Side chains at the interface between a minibinder and a phage tail protein

The binder covers a surface of a phage tail protein made of its N-terminal segment, neighbouring loops and parts of several strands. This surface mixes hydrophobic side chains, positive charges and exposed backbone groups.

Target sequence: MSLPRIMLGGVELVLHSGAPVETLEPLGAGSNVLRMSDGAGVKQTHWTKMQGTISGQGWMPPGLVGLDYSLPLELRSTKVEAIGGVGLVYTLTSTPRPDFAPWGLALVGRDWVPTTCSVTAGVATLAAVAGATQYRVCWLPVFSVFCERPSENQDSSGNTHSWQTTWQEA

Starting binder, 76 residues: SRELIERLKEFRSAGGMMRELLAYYEENPEEVPAIYSEDFLQELWDHYEGQPGGIESFLLFFNMVQDDLAAWLASQ

The predicted pose of the binder on its target:
Amino acid sequence: MSLPRIMLGGVELVLHSGAPVETLEPLGAGSNVLRMSDGAGVKQTHWTKMQGTISGQGWMPPGLVGLDYSLPLELRSTKVEAIGGVGLVYTLTSTPRPDFAPWGLALVGRDWVPTTCSVTAGVATLAAVAGATQYRVCWLPVFSVFCERPSENQDSSGNTHSWQTTWQEA
Amino acid sequence: SRELIERLKEFRSAGGMMRELLAYYEENPEEVPAIYSEDFLQELWDHYEGQPGGIESFLLFFNMVQDDLAAWLASQ
């Protein structure tokens, strides 16, 4: 299995000065909390979407110049997403990237040990492990995103370049 | 650098690897961080891929490094 890399619009982000930096966070405004007459809260979730950044040192990868930023692009991320609990079955909160399989962990005592993970139609099933008190499913997500062509910076010395883009799930 | 790679390979957990990384750069504050190099990352990947749970530990470590780097870039 090869080292997973960030891919935007099919362009692998290979950095000569180092790996690119990602951030991944929820995109707000997809839900609210309503209060019932007895004071209890009811959370309405209309949608759950993600947003983030990709940045790197050095010159912007040339393949990024040729992308069509007016259309949604496929983003394959290297930020690990996880969900867990005491059960063996989990509905994933995003789609795993097609080129790196999700994986499972079981907490036995104080140690997280690998367990078999299978995913069908966005539902992960873990193999039970003797003595496990909780489980975790992990994956690398893929998104359809809107973003702009990366902005570029050159520091005052003229010898250091960087680039960055922000994206929102379409 | 080769020395950092060999020190990190002694650890099997993301936390252990991260602590050793920080110790290394405290000892060597002038060295350019090699963890951003594709060759560096590929060598660590190859090492951990052969161990049970190793690639999971590596990916969590790499995510921790990205979080620290993002904070540093934000402070510039």

All structures and effects described here are model predictions, untested by experiment. Each variant is compared with the parent, the best design up to that point.

Q: What happens on changing binder Leu59 to Gly, in helix 5?

A: The variant ranks far worse. Leu59 rests against target Phe100 and Trp103, and with Gly the model finds no reliable binding arrangement. Losing the side chain probably leaves these aromatic rings uncovered, and Gly may also weaken the helix.

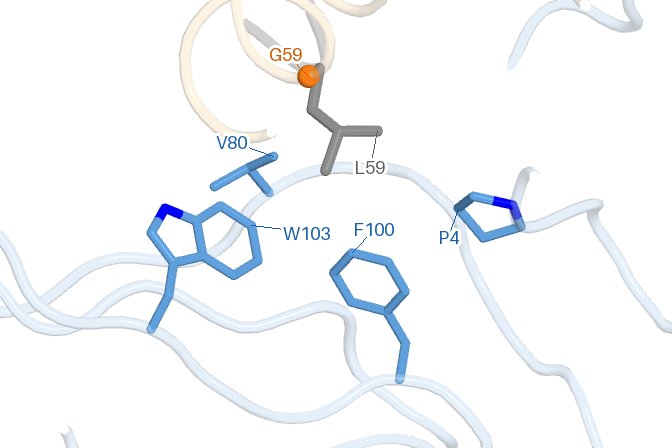
Leu59 to Gly, overlaid on the parent's pose, with the old side chain gray, the new residue orange and target Pro4, Val80, Phe100 and Trp103 blue. In every panel, a dashed line is a polar contact in that particular model; the description keeps to bonds found in a majority of the models.

Q: How does the binder fare with Glu56 to Val and Gln66 to Arg, both in helix 5?

A: The pair is predicted to destabilize the complex greatly. Glu56 lies against target Trp103 and Gln66 against Val21, while the variant has no dependable pose. Val suits helices poorly, and Arg might repel target Lys79, but neither effect is isolated.

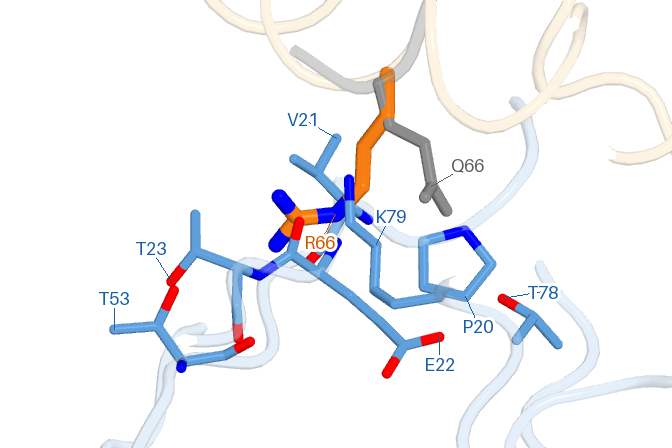
Gln66 to Arg, overlaid on the parent's pose, near target Val21, Glu22, Thr78 and Lys79.

Q: What about binder Asn63 to Ala with Gln66 to Glu?

A: Predicted binding diminishes sharply. Asn63, in helix 5, hydrogen bonds to the backbone of target Thr78 and Val80, which an Ala side chain cannot do. Glu adds a charge where Gln66 meets hydrophobic Val21. Either could explain why the variant cannot be placed with confidence.

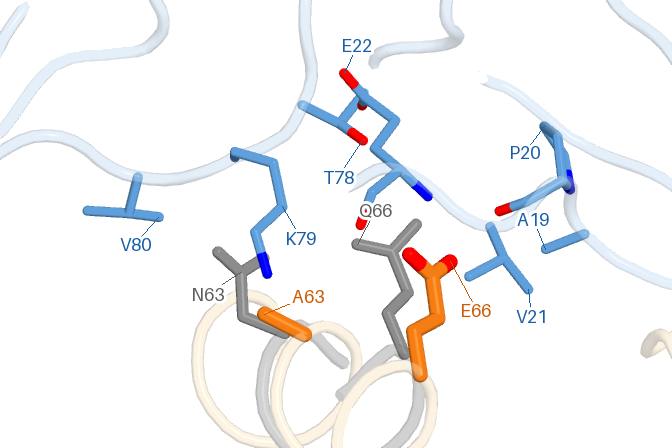
Asn63 to Ala and Gln66 to Glu, overlaid on the parent's pose, near target Val21, Thr78, Lys79 and Val80.

Q: What follows from binder Pro52 to His and Leu59 to Arg?

A: This variant ranks far worse. Pro52 sits in a loop without lasting target contact, whereas Arg59 brings a charge to the site between target Phe100 and Trp103. No clear pose emerges. Losing Leu is the likelier cause, though His may contribute.

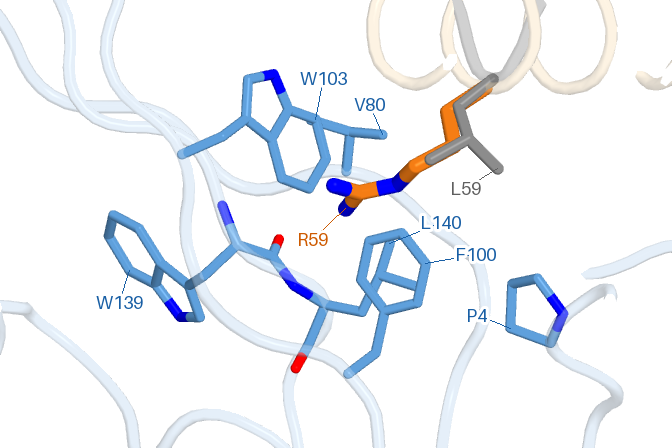
Leu59 to Arg, overlaid on the parent's pose, near target Phe100 and Trp103.

Q: What is the effect of binder Glu49 to Asp with Leu59 to Gln?

A: A large destabilization of the complex is predicted. Glu49, in helix 4, hydrogen bonds to the backbone of target Met1, and the shorter Asp may fall short. Gln makes position 59 polar. The docking becomes uncertain, as with Gly and Arg there, suggesting that the aromatic patch favors a hydrophobic partner.

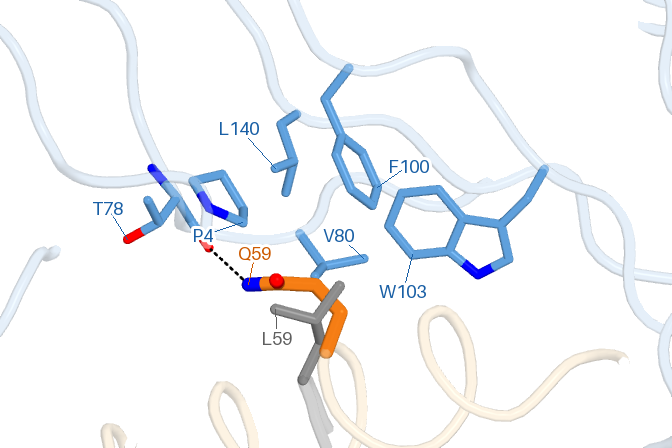
Leu59 to Gln, with target Pro4, Phe100 and Trp103.

Q: How does binder Gln42 to Phe, in helix 4, compare?

A: It ranks worse. Gln42 hydrogen bonds to target Arg5, and a Phe ring cannot supply that bond, which may be why the model no longer settles on a pose.

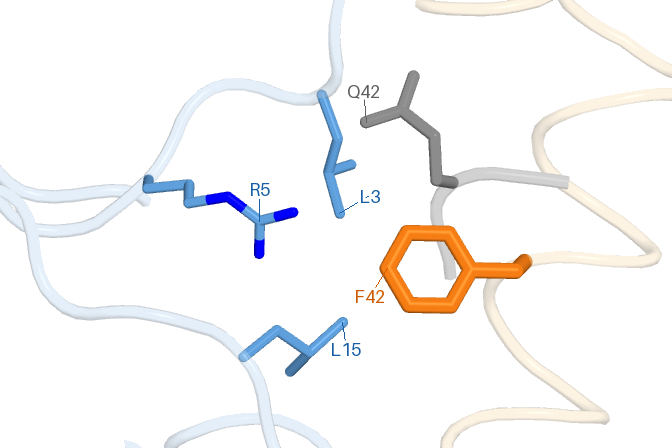
Gln42 to Phe, with target Leu3, Arg5 and Leu15.

Q: What does binder Ala70 to Met do in helix 5?

A: It is predicted to diminish binding. Ala70 only grazes target Val21 and Thr23. The longer Met may crowd this edge, but the variant's placement is too uncertain to tell.

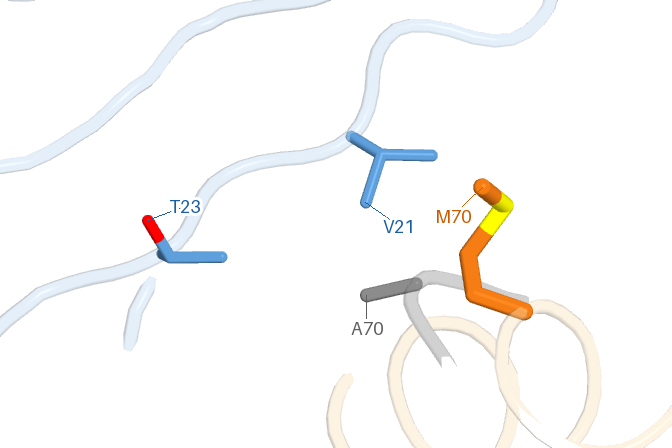
Ala70 to Met, with target Val21 and Thr23.

Q: What comes of binder Ile55 to Gln, also in helix 5?

A: The replacement is predicted to stabilize the complex, and this variant becomes the parent. Ile55 brushes target Met1 and Phe100, and Gln brushes only Met1, while binder Leu59 gains contact with target Pro4. A polar, helix-friendly residue may suit this peripheral site and let its neighbour sit more snugly.

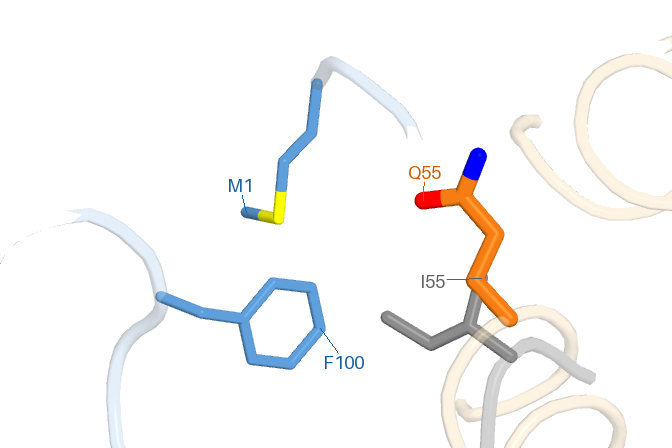
Ile55 to Gln, with target Met1 and Phe100.

Q: How does binder Gln66 to Asp fare?

A: It ranks worse. In this parent, Gln66 hydrogen bonds to the backbone of target Pro20, and Asp exchanges that for a salt bridge with Lys79. Binder Leu60 gains contact with target Trp103, but binder Phe62 loses Ala19. The charge pair apparently does not compensate for Gln's reach and ability to donate hydrogen bonds.

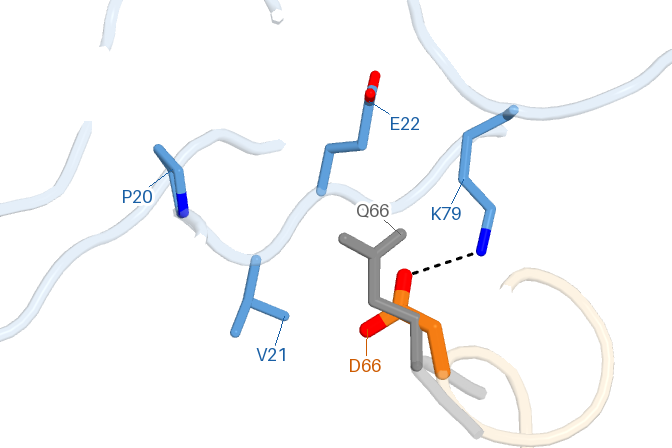
Gln66 to Asp, with target Pro20, Val21 and Lys79.

Q: What happens with binder Glu56 to Ala?

A: Binding is predicted to diminish greatly. Glu56 leans on target Trp103, and the Ala variant lacks a trustworthy pose. Glu's length may be needed to cover the ring, which would also fit the earlier variant containing Val56.

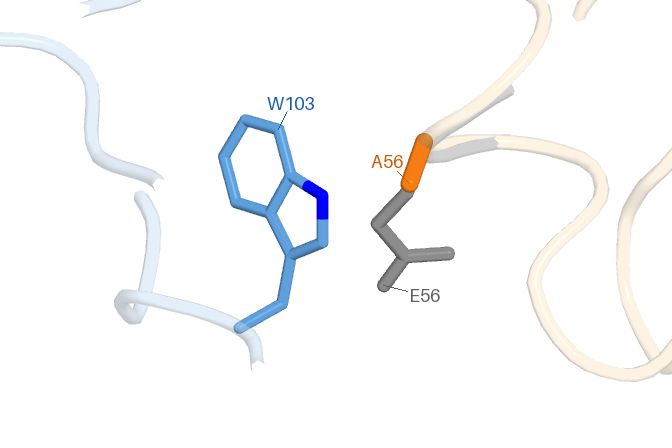
Glu56 to Ala, with target Trp103.

Q: What about binder Leu60 to Val with Phe62 to Arg, both in helix 5?

A: The variant ranks better, and both replacements are carried forward. Val60 keeps Leu's contact with target Val80. Where Phe62 touched target Ala19, Arg lies against Thr78 and hydrogen bonds to the Pro4 backbone. Binder Gln42 regains its bond to target Arg5, and binder Glu56 gains contact with Phe100. The new backbone bond plausibly helps, though the replacements cannot be credited separately.

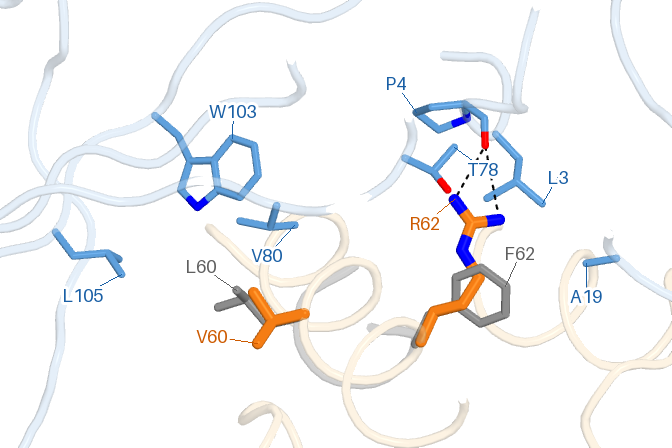
Leu60 to Val and Phe62 to Arg, with target Pro4, Ala19, Thr78 and Val80.

Q: What results from binder Gln42 to Gly and Trp45 to Glu, in helix 4?

A: Together they are predicted to destabilize the complex severely. Trp45 spreads over target Met1, Ser2, Leu3, Pro4 and Phe100 and hydrogen bonds to the Met1 backbone. Glu cannot match that broad ring, and Gly gives up the bond to target Arg5. Both losses may contribute to the unresolved pose.

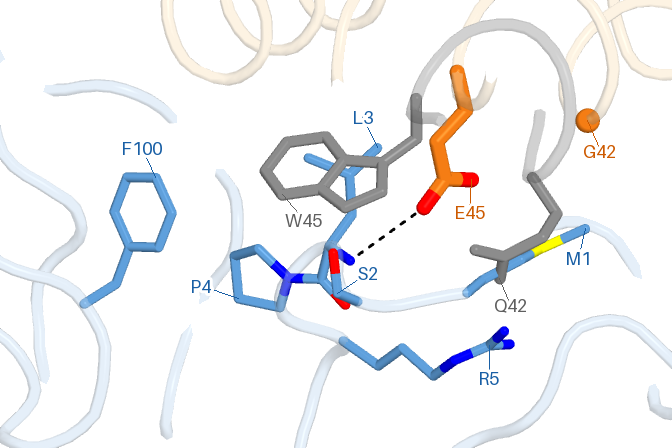
Gln42 to Gly and Trp45 to Glu, with target Met1 through Arg5 and Phe100.

Q: How does binder Asn63 to Ser compare?

A: It is predicted to boost binding and is kept. Asn63 bonds to the backbone of target Thr78 and Val80. Ser retains the Val80 bond, adds a backbone-mediated bond with Lys79, and nestles against both residues. Binder Gln66 switches its bond from target Pro20 to the Glu22 backbone, and binder Ile35 gains contacts with Gly18 and Gln57. A smaller polar residue may let the helix fit this loop more closely.

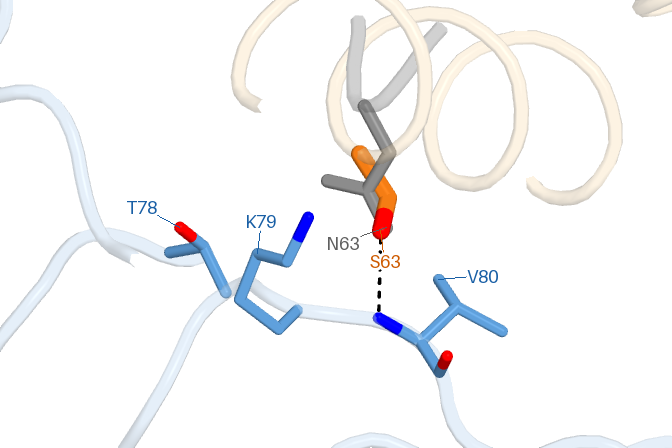
Asn63 to Ser, with target Thr78, Lys79 and Val80.

Q: What does binder Tyr25 to Arg do in helix 2?

A: The variant ranks far worse. Tyr25 has no persistent target contact, so the interface does not explain why the pose becomes uncertain. The ring may support the binder's own fold.

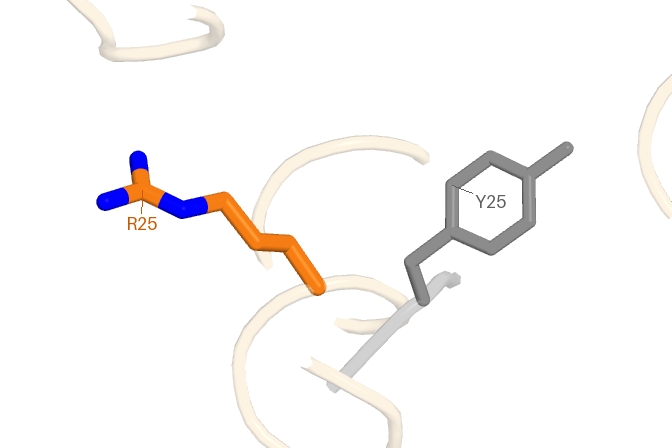
Tyr25 to Arg, overlaid on the parent's pose, with no target residue close enough to draw.

Q: What is the effect of binder Leu21 to Phe with Glu49 to Lys?

A: The pair is predicted to stabilize the complex and passes into the parent. Position 21, in helix 2, has no stable target contact before or after. Glu49 no longer holds target Met1 in this background, and Lys only skims it. Binder Tyr36 gains packing against target Ala19 and Val21, and binder Gln55 against Met1, while binder Ile35 loses its contacts and Glu56 loses Phe100. The benefit seems indirect and cannot be assigned to either replacement.

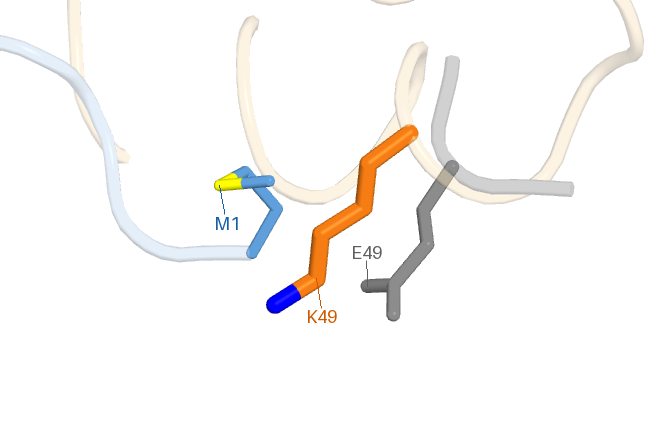
Glu49 to Lys, with target Met1.

Q: How does binder Arg62 to Tyr fare?

A: It ranks worse. Tyr keeps the contact with target Thr78 but drops Arg's bond to the Pro4 backbone. Binder Ile35 moves onto target Gly18, Ala19 and Val21, while binder Tyr36 and Gln55 lose their recently gained packing. This supports the inference that a long hydrogen bond donor suits position 62 better than an aromatic ring.

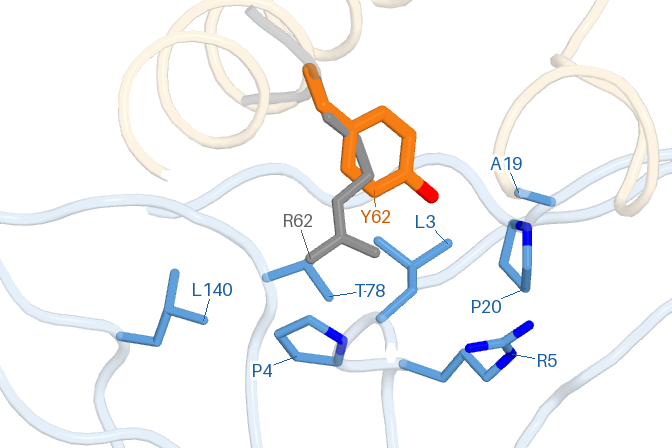
Arg62 to Tyr, with target Pro4, Ala19 and Thr78.

Q: What follows from binder Ser63 to Ile and Gln66 to Ala?

A: A steep drop in binding is predicted. Ser63 bonds to target Lys79 and Val80, while Gln66 touches Val21 and Lys79 and bonds to Thr78 and the Glu22 backbone. Neither new side chain can hydrogen bond, and Ile may crowd the loop. No convincing pose remains, and either replacement could be responsible.

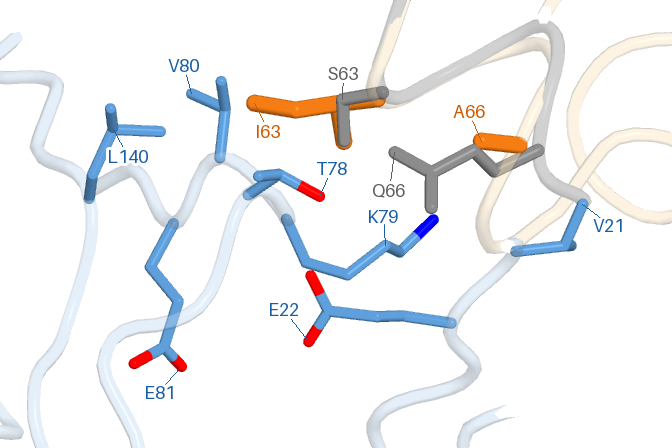
Ser63 to Ile and Gln66 to Ala, overlaid on the parent's pose, near target Val21, Glu22, Thr78, Lys79 and Val80.

The best design overall carries Leu21 to Phe, Glu49 to Lys, Ile55 to Gln, Leu60 to Val, Phe62 to Arg and Asn63 to Ser. It ranks far better than the start, and its interface is predicted with confidence.

Final binder: SRELIERLKEFRSAGGMMREFLAYYEENPEEVPAIYSEDFLQELWDHYKGQPGGQESFLVFRSMVQDDLAAWLASQ

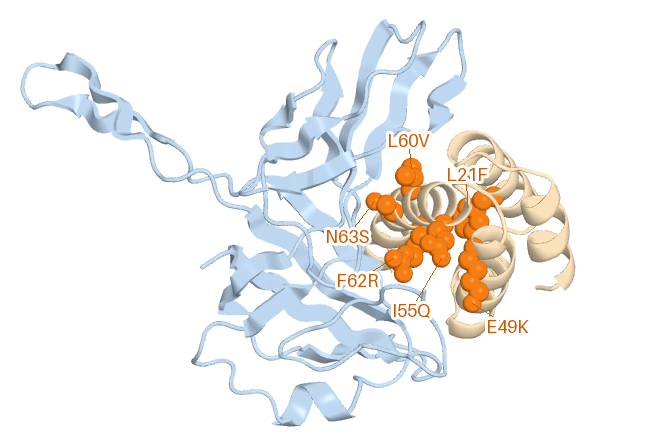
The final complex, with the target pale blue, the binder pale orange and side chains that differ from the start as orange spheres.

Against this target, the predictions favor hydrophobic cover surrounded by well-placed polar groups. Broad, aromatic binder Trp45 covers the target's N-terminus, hydrophobic Leu59 meets Pro4, Phe100 and Trp103, and the long Glu56 flanks Trp103. Binder Val60 covers target Val80, while Tyr36, Leu69 and Leu73 gather around target Val21.

Exposed target backbone appears to want hydrogen bond partners of suitable length: a long donor at binder position 62, a small polar residue at 63 and a neutral amide at 66. Binder Glu38 and Gln42 pair with target Arg5, and binder Asp67 with Lys79, while peripheral position 55 favors Gln over Ile.

The predictions argue against small or polar residues at binder position 59, shortening 56, putting aromatic rings at 42 or 62, enlarging 70, or trading Gln66 for a salt bridge. They also favor keeping Tyr25, even though it lies away from the interface.